# Fitting a helical minibinder to ComFB

The surface in question lies on the late competence development protein ComFB, where two helical stretches and a bit of loop present a mix of hydrophobic, polar and charged side chains. The binder is a 69-residue miniprotein with two helices.

Target: MVTLKNYMEEVVFNLIDSVLNDIDMCKCELCIKDIAALALNSLPPKYIVSEKGELYSKVNSLRSQFEVDVISAITKAAVLVKKTPRHK

Starting binder: QSELELYKLLKKVIFKRMIRKFRRFREELRENGGDLEELIKEFSEYMKEYMEAFRYLNRKLIEEKKKQQ

The predicted pose of the binder on its target:
């Protein structure tokens, strides 16, 4: 099966828990998804067409080149969500 | 100022992540059967990115402090 995916989604969701572990804020599902959405919208998309299984290898080989940029996007998004949470 | 506090937070987050990576690297060195040369090369490339981020953030912190004068 051939799939089209934004590789940046995998990177953000793989990093978001560890980044938020260092920030004192609400970590409910809505807040996490708000953070992920803001971070993804601020990052260049990396669409990849891949067969099942190949994506994991490609994600690992490219992640080290922009990990800091993704961490920065998540942190900036977390600050915004912390100020105006939507959960209730 | 919120920009100054953001750069301080980013520096803290990135530093803690660098420490976690260094701890994992030490654990991999203790294991028998790894390719030591390849492991050192990969870790060195990884640390270059973090060092560049620290240089950038330090420069931004200096710039933000000048704006407050």
């Amino acid at each position: 099966m051939v799939t089209l995916k934004n590789y940046m989604e995998e990177v953000v969701f793989n990093l978001i828990d560890s980044v938020l572990n260092d920030i004192d804020m609400c970590k409910c599902e809505l807040c996490i998804k708000d953070i992920a959405a803001l971070a993804l919208n601020s990052l260049p998309p990396k669409y990849i067409v891949s067969e099942k299984g190949e994506l994991y290898s490609k994600v690992n080989s490219l992640r080290s080149q922009f990990e800091v940029d993704v961490i920065s996007a998540i942190t900036k998004a977390a600050v915004l969500v912390k100020k105006t949470p939507r959960h209730k | 100022q919120s920009e100054l506090e953001l750069y301080k937070l980013l520096k803290k987050v990135i530093f803690k992540r660098m420490i976690r990576k260094f701890r994992r690297f030490r654990e991999e060195l203790r294991e028998n059967g790894g390719d030591l040369e390849e492991l050192i090369k990969e870790f060195s490339e990884y640390m270059k990115e973090y060092m560049e981020a620290f240089r950038y953030l330090n420069r931004k912190l200096i710039e933000e402090k000048k704006k407050q004068q």

All structures and outcomes here are computed, and none has been checked by experiment. Each mutant is compared with the baseline, the best design so far. The starting binder has no reliably predicted position on the target.

## Along the first helix

Q: Does V13N/Y50R leave predicted binding unchanged?

A: No, it goes down. Asparagine replaces a hydrophobic valine in the first helix, and arginine an aromatic tyrosine in the second. Neither design docks convincingly, so contacts cannot explain the drop.

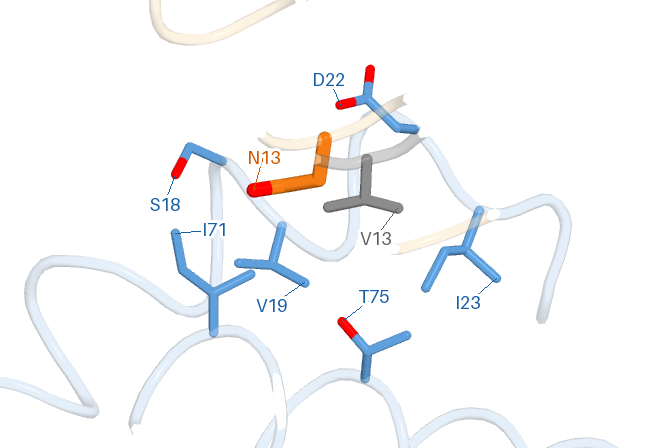
V13N beside target Val19, Ile23 and Ile71, with the old side chain gray, the new one orange and target residues blue. Here and below, any dashes link polar atoms that lie close in one sampled model; only those that persist from model to model count as bonds in the text.

Q: Is I14L a predicted downgrade from the baseline?

A: No, it is an upgrade, and becomes the baseline. The binder now settles into place, with first-helix Leu14 against target Val68 and Ile71. Leucine branches farther from the backbone than isoleucine, which may suit both this hydrophobic patch and the helix.

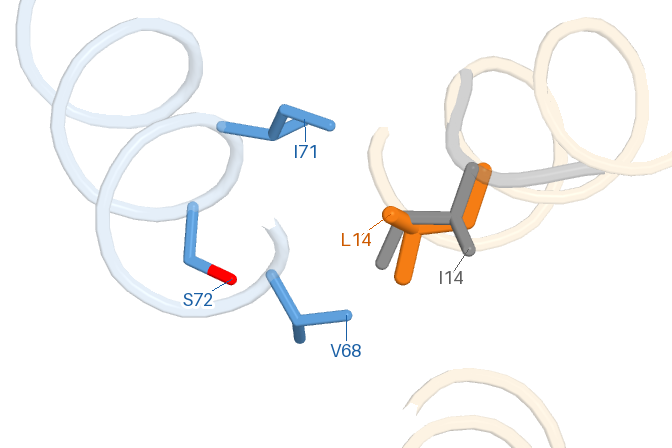
I14L with target Val68, Ile71 and Ser72.

Q: If built, would L10M/K21E be expected to beat the baseline?

A: Probably not; it falls far short, with no dependable pose. Binder Leu10 rests on target Ser72 and Thr75, while Lys21, near the target's like-charged Arg63, forms a salt bridge with its Glu67. A glutamate could repel Glu67, though the flexible methionine may also contribute.

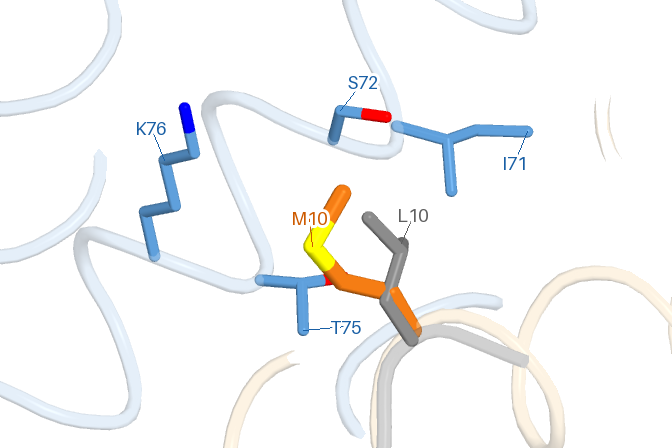
L10M with target Ser72, Thr75 and Lys76.

Q: What happens to predicted binding with L10I/R17Y/Y46F?

A: It increases, and all three mutations carry forward. Binder Ile10 keeps leucine's contacts and adds target Lys76. Binder Arg17 had a hydrogen bond to target Ser18 and a salt bridge to Glu67, and touched Ile71, but sat near Arg63. Tyr17 packs against target Leu15, Ser18, Glu67 and Ile71, plausibly adding burial while relieving repulsion. In the second helix, Phe46 gives up tyrosine's contacts with target Ser64 and Glu67. No single mutation can be credited.

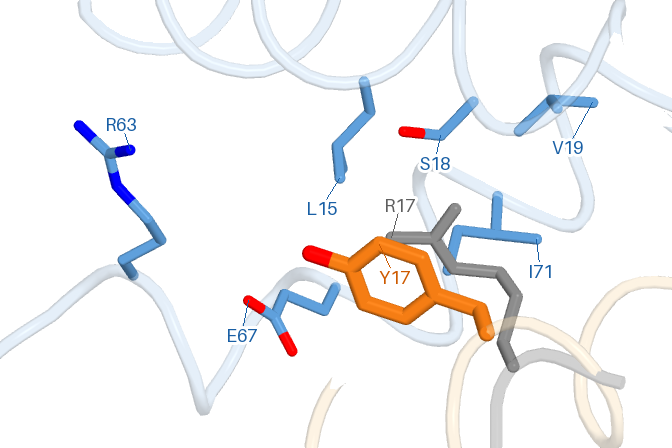
R17Y with target Leu15, Ser18, Arg63, Glu67 and Ile71.

Q: True or false: L6F strengthens predicted binding.

A: False; it gets much weaker. Leu6, early in the binder's first helix, leans on target Lys76. With phenylalanine the docking becomes uncertain, suggesting that a rigid ring fits poorly here.

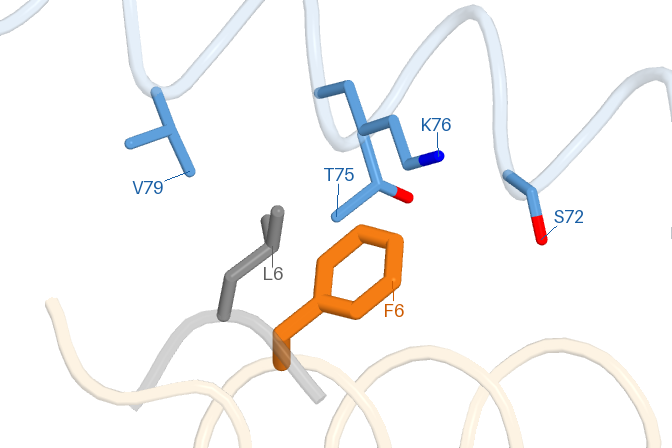
L6F with target Thr75, Lys76 and Val79.

Q: Does L9Y/V13H/R20Y leave modelled binding where it is?

A: No, it drops sharply and the pose dissolves. In the baseline, binder Leu9 touches target Ile23 and Thr75, Val13 touches target Val19, and Arg20 bonds to the target's Ser18 backbone and Asp22. The rings may crowd the hydrophobic contacts, and tyrosine cannot replace arginine's salt bridge.

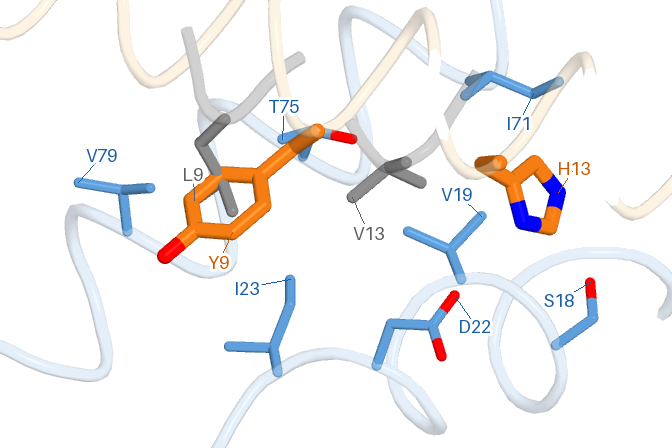
V13H and L9Y with target Val19, Ile23 and Thr75.

## Where both helices meet the target

Q: Should V13P/Y50F be considered a predicted downgrade?

A: Yes, a large one, leaving no reliable pose. Proline probably distorts the first helix where Val13 meets target Val19. In the second helix, Tyr50 packs against target Val68 and hydrogen-bonds to Glu67, a bond phenylalanine cannot make. Either change could be responsible.

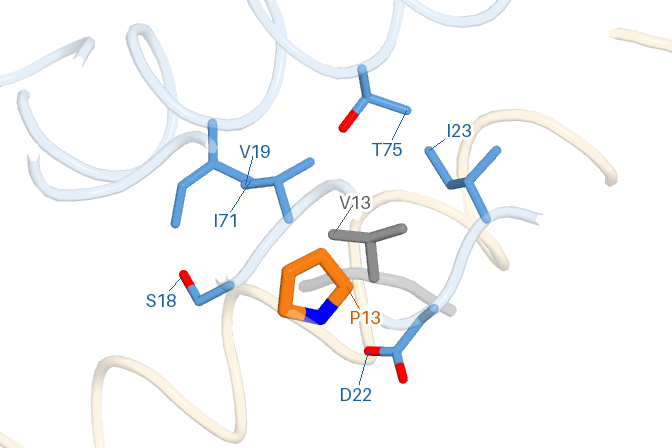
V13P with target Val19, Ile23 and Ile71.

Q: Would R20Q/K21E/A53R be expected to outdo the baseline?

A: Probably not; it falls well behind and no longer docks clearly. The binder loses the positive charges that pair Arg20 with target Asp22 and Lys21 with target Glu67. A long, charged arginine may also fit badly where second-helix Ala53 nestles against target Val68.

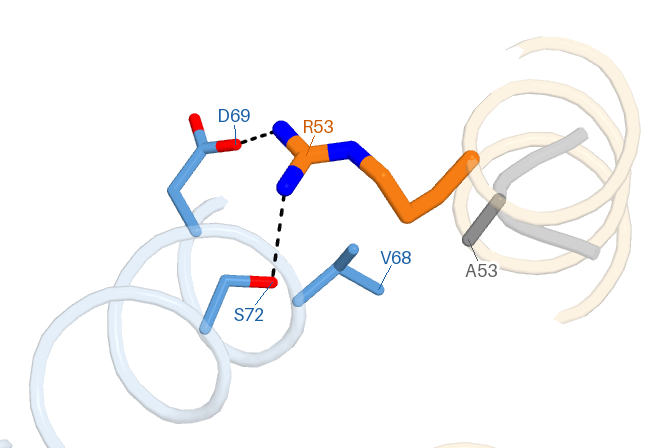
A53R with target Val68, Asp69 and Ser72.

Q: If E31N is introduced, what happens to predicted binding?

A: It stays about the same, and the mutation is not kept. Neither side chain at this first-helix position makes lasting contact with the target. The salt bridge from binder Arg20 to target Asp22 disappears, hinting that it is dispensable.

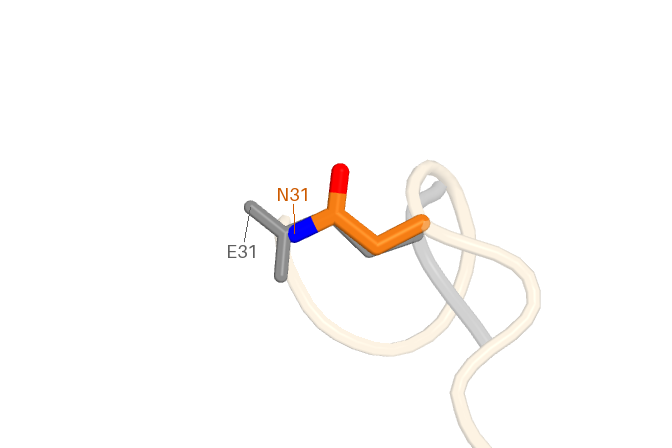
E31N, with no target residue close enough to draw.

Q: True or false: K16R/K21A/E49D improves modelled binding.

A: False; it weakens greatly, and the placement becomes unreliable. Binder Lys16 pairs with target Asp22, and second-helix Glu49 touches target Gln65. Both replacements preserve charge but alter reach, whereas alanine removes Lys21's bridge to target Glu67. That loss is a plausible cause, though not an isolated one.

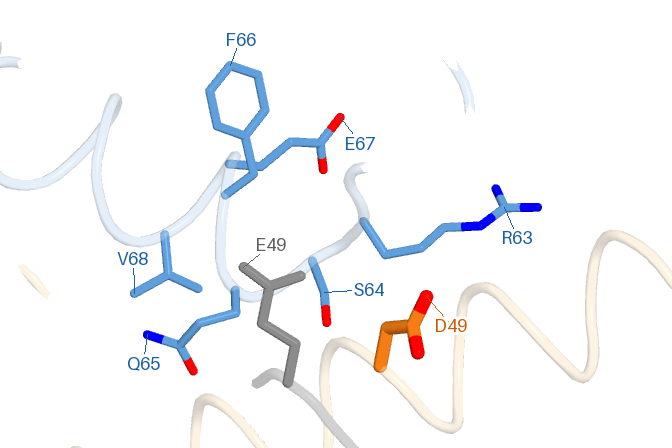
E49D with target Ser64, Gln65 and Glu67.

Q: Is predicted binding unchanged by L6Y/I10V?

A: No, it falls steeply, with no settled pose. Tyrosine puts another ring where binder Leu6 meets target Lys76, echoing L6F. Valine also trims binder Ile10, perhaps loosening its fit against target Ser72, Thr75 and Lys76.

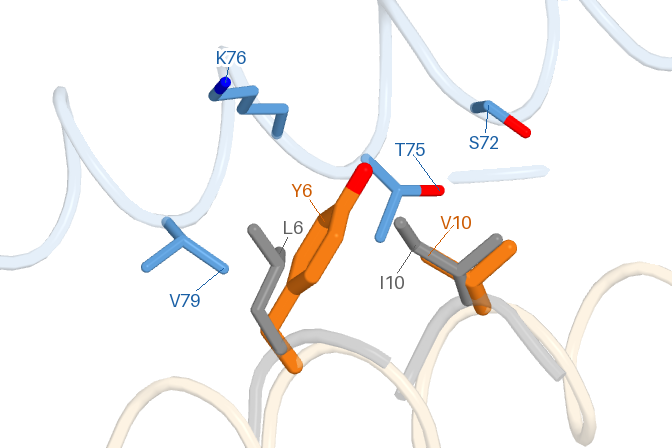
I10V and L6Y with target Ser72, Thr75 and Lys76.

Q: Is K12Y/F43K/E49V a step down in the predictions?

A: No, a step up, and it becomes the baseline. First-helix Lys12 only grazes target Asp22, while Tyr12 lies against it. In the second helix, Val49 keeps the contact with target Gln65 and adds Ser64; position 43 stays off the interface. Binder Val13 also reaches target Ile23, although Lys16 loses its salt bridge. Broader packing may explain the combined gain.

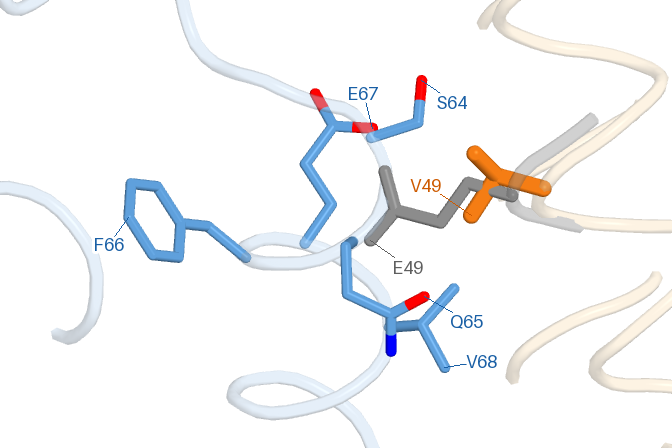
E49V with target Ser64, Gln65 and Val68.

Q: Would K21P be expected to bind better than the baseline?

A: Probably not; it does far worse and has no trustworthy pose. Proline removes binder Lys21's salt bridge with target Glu67 and probably disrupts the first helix, so charge and backbone effects cannot be separated.

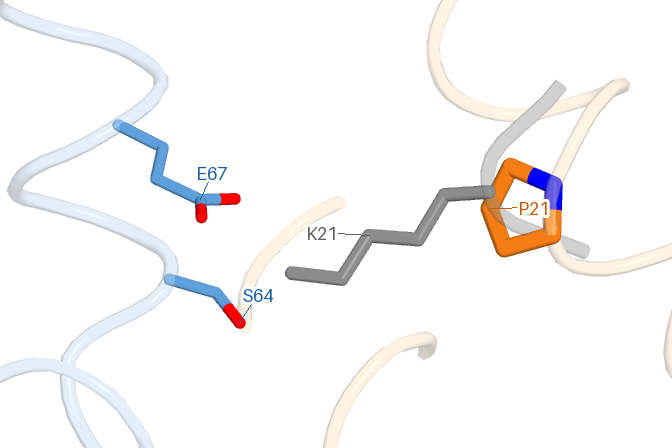
K21P with target Ser64 and Glu67.

## The rim and center of the interface

Q: What does I40K/L57Y do to predicted binding?

A: It rises, and both second-helix mutations are kept. Position 40 makes no lasting target contact either way. Leu57 makes none either, but the longer Tyr57 hydrogen-bonds to target Ser72, and binder Val13 gains contact with target Ile71. The new bond is a likely contributor, though it is not tested alone.

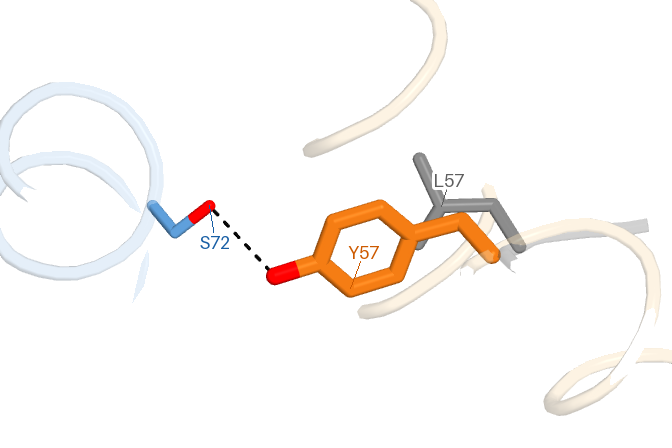
L57Y with target Ser72.

Q: True or false: Q1N/V13P/M18F tightens predicted binding.

A: False; it becomes far weaker and the docking is unresolved. Binder Gln1, at the chain's tip, and first-helix Met18 have no regular target partners. Val13 sits among target Val19, Ile23 and Ile71, so a helix-breaking proline there is the leading suspect.

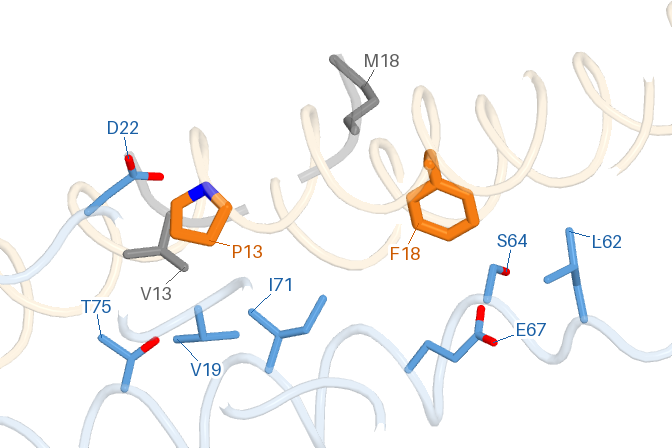
V13P and M18F with target residues including Val19, Glu67 and Ile71.

Q: Does L14Y/Y50F/A53V leave computed binding unchanged?

A: No, it goes down greatly, although the binder still docks. Binder Tyr14 keeps leucine's contacts with target Val68 and Ile71, and Val53 still touches Val68. Phe50, however, loses both the hydrogen bond to target Glu67 and the packing against Val68. Binder Tyr17 gains a bond to Glu67, but Val13 slips off target Ile71. The missing hydroxyl, added bulk or both may be at fault.

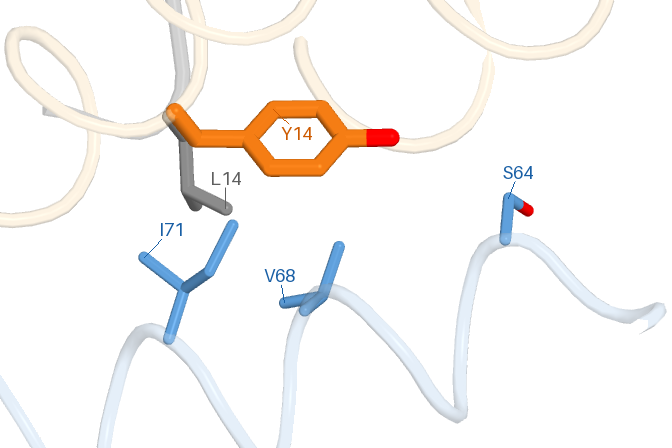
L14Y with target Ser64, Val68 and Ile71.

Q: Is M18F alone a predicted downgrade?

A: No, it is an upgrade, and is kept. Neither side chain at this first-helix position steadily touches the target, so direct contacts do not explain the gain. Neighboring binder Tyr17 acquires a hydrogen bond to target Glu67, suggesting an indirect effect. The result also strengthens the case against proline in Q1N/V13P/M18F.

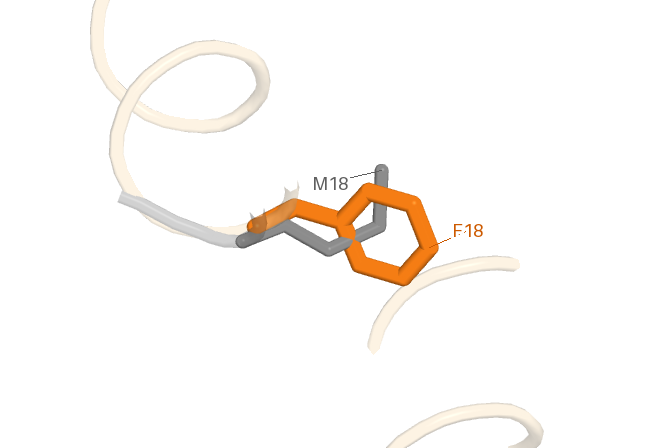
M18F, with no target residue close enough to draw.

## The whole interface

The best design combines I14L, L10I/R17Y/Y46F, K12Y/F43K/E49V, I40K/L57Y and M18F. Its predicted binding far exceeds the starting binder's, and its interface is modelled with confidence.

Final binder: QSELELYKLIKYVLFKYFIRKFRRFREELRENGGDLEELKKEKSEFMKVYMEAFRYYNRKLIEEKKKQQ

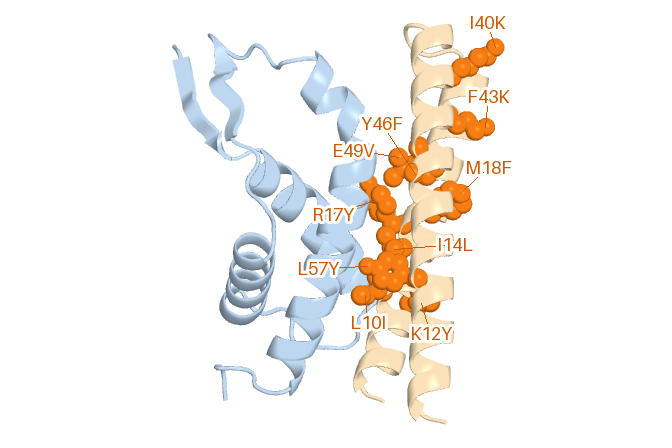
The final complex, with the target pale blue, the binder pale orange and side chains that differ from the start as orange spheres.

The predictions favor an aliphatic stripe along the binder's first helix. Leu6, Leu9 and Ile10 cover target Ile23, Ser72, Thr75 and Lys76, while Val13 and Leu14 cover target Val19, Ile23, Val68 and Ile71. On the second helix, compact Val49 meets target Ser64 and Gln65, and Ala53 meets Val68.

Around this core, the favored side chains supply polar partners. Binder Tyr17 and Tyr50 combine packing with hydrogen bonds to target Glu67, which also pairs with positively charged Lys21. Binder Tyr57 bonds to target Ser72 and Arg20 to target Ser18, while Lys16 lies against target Asp22.

The predictions argue against rings at binder position 6 and proline in the first helix. More tentatively, since these changes come in combinations, they disfavor polar residues at 13, loss of the positive charge at 21, loss of the tyrosine at 50, and extra bulk at 9, 14 or 53.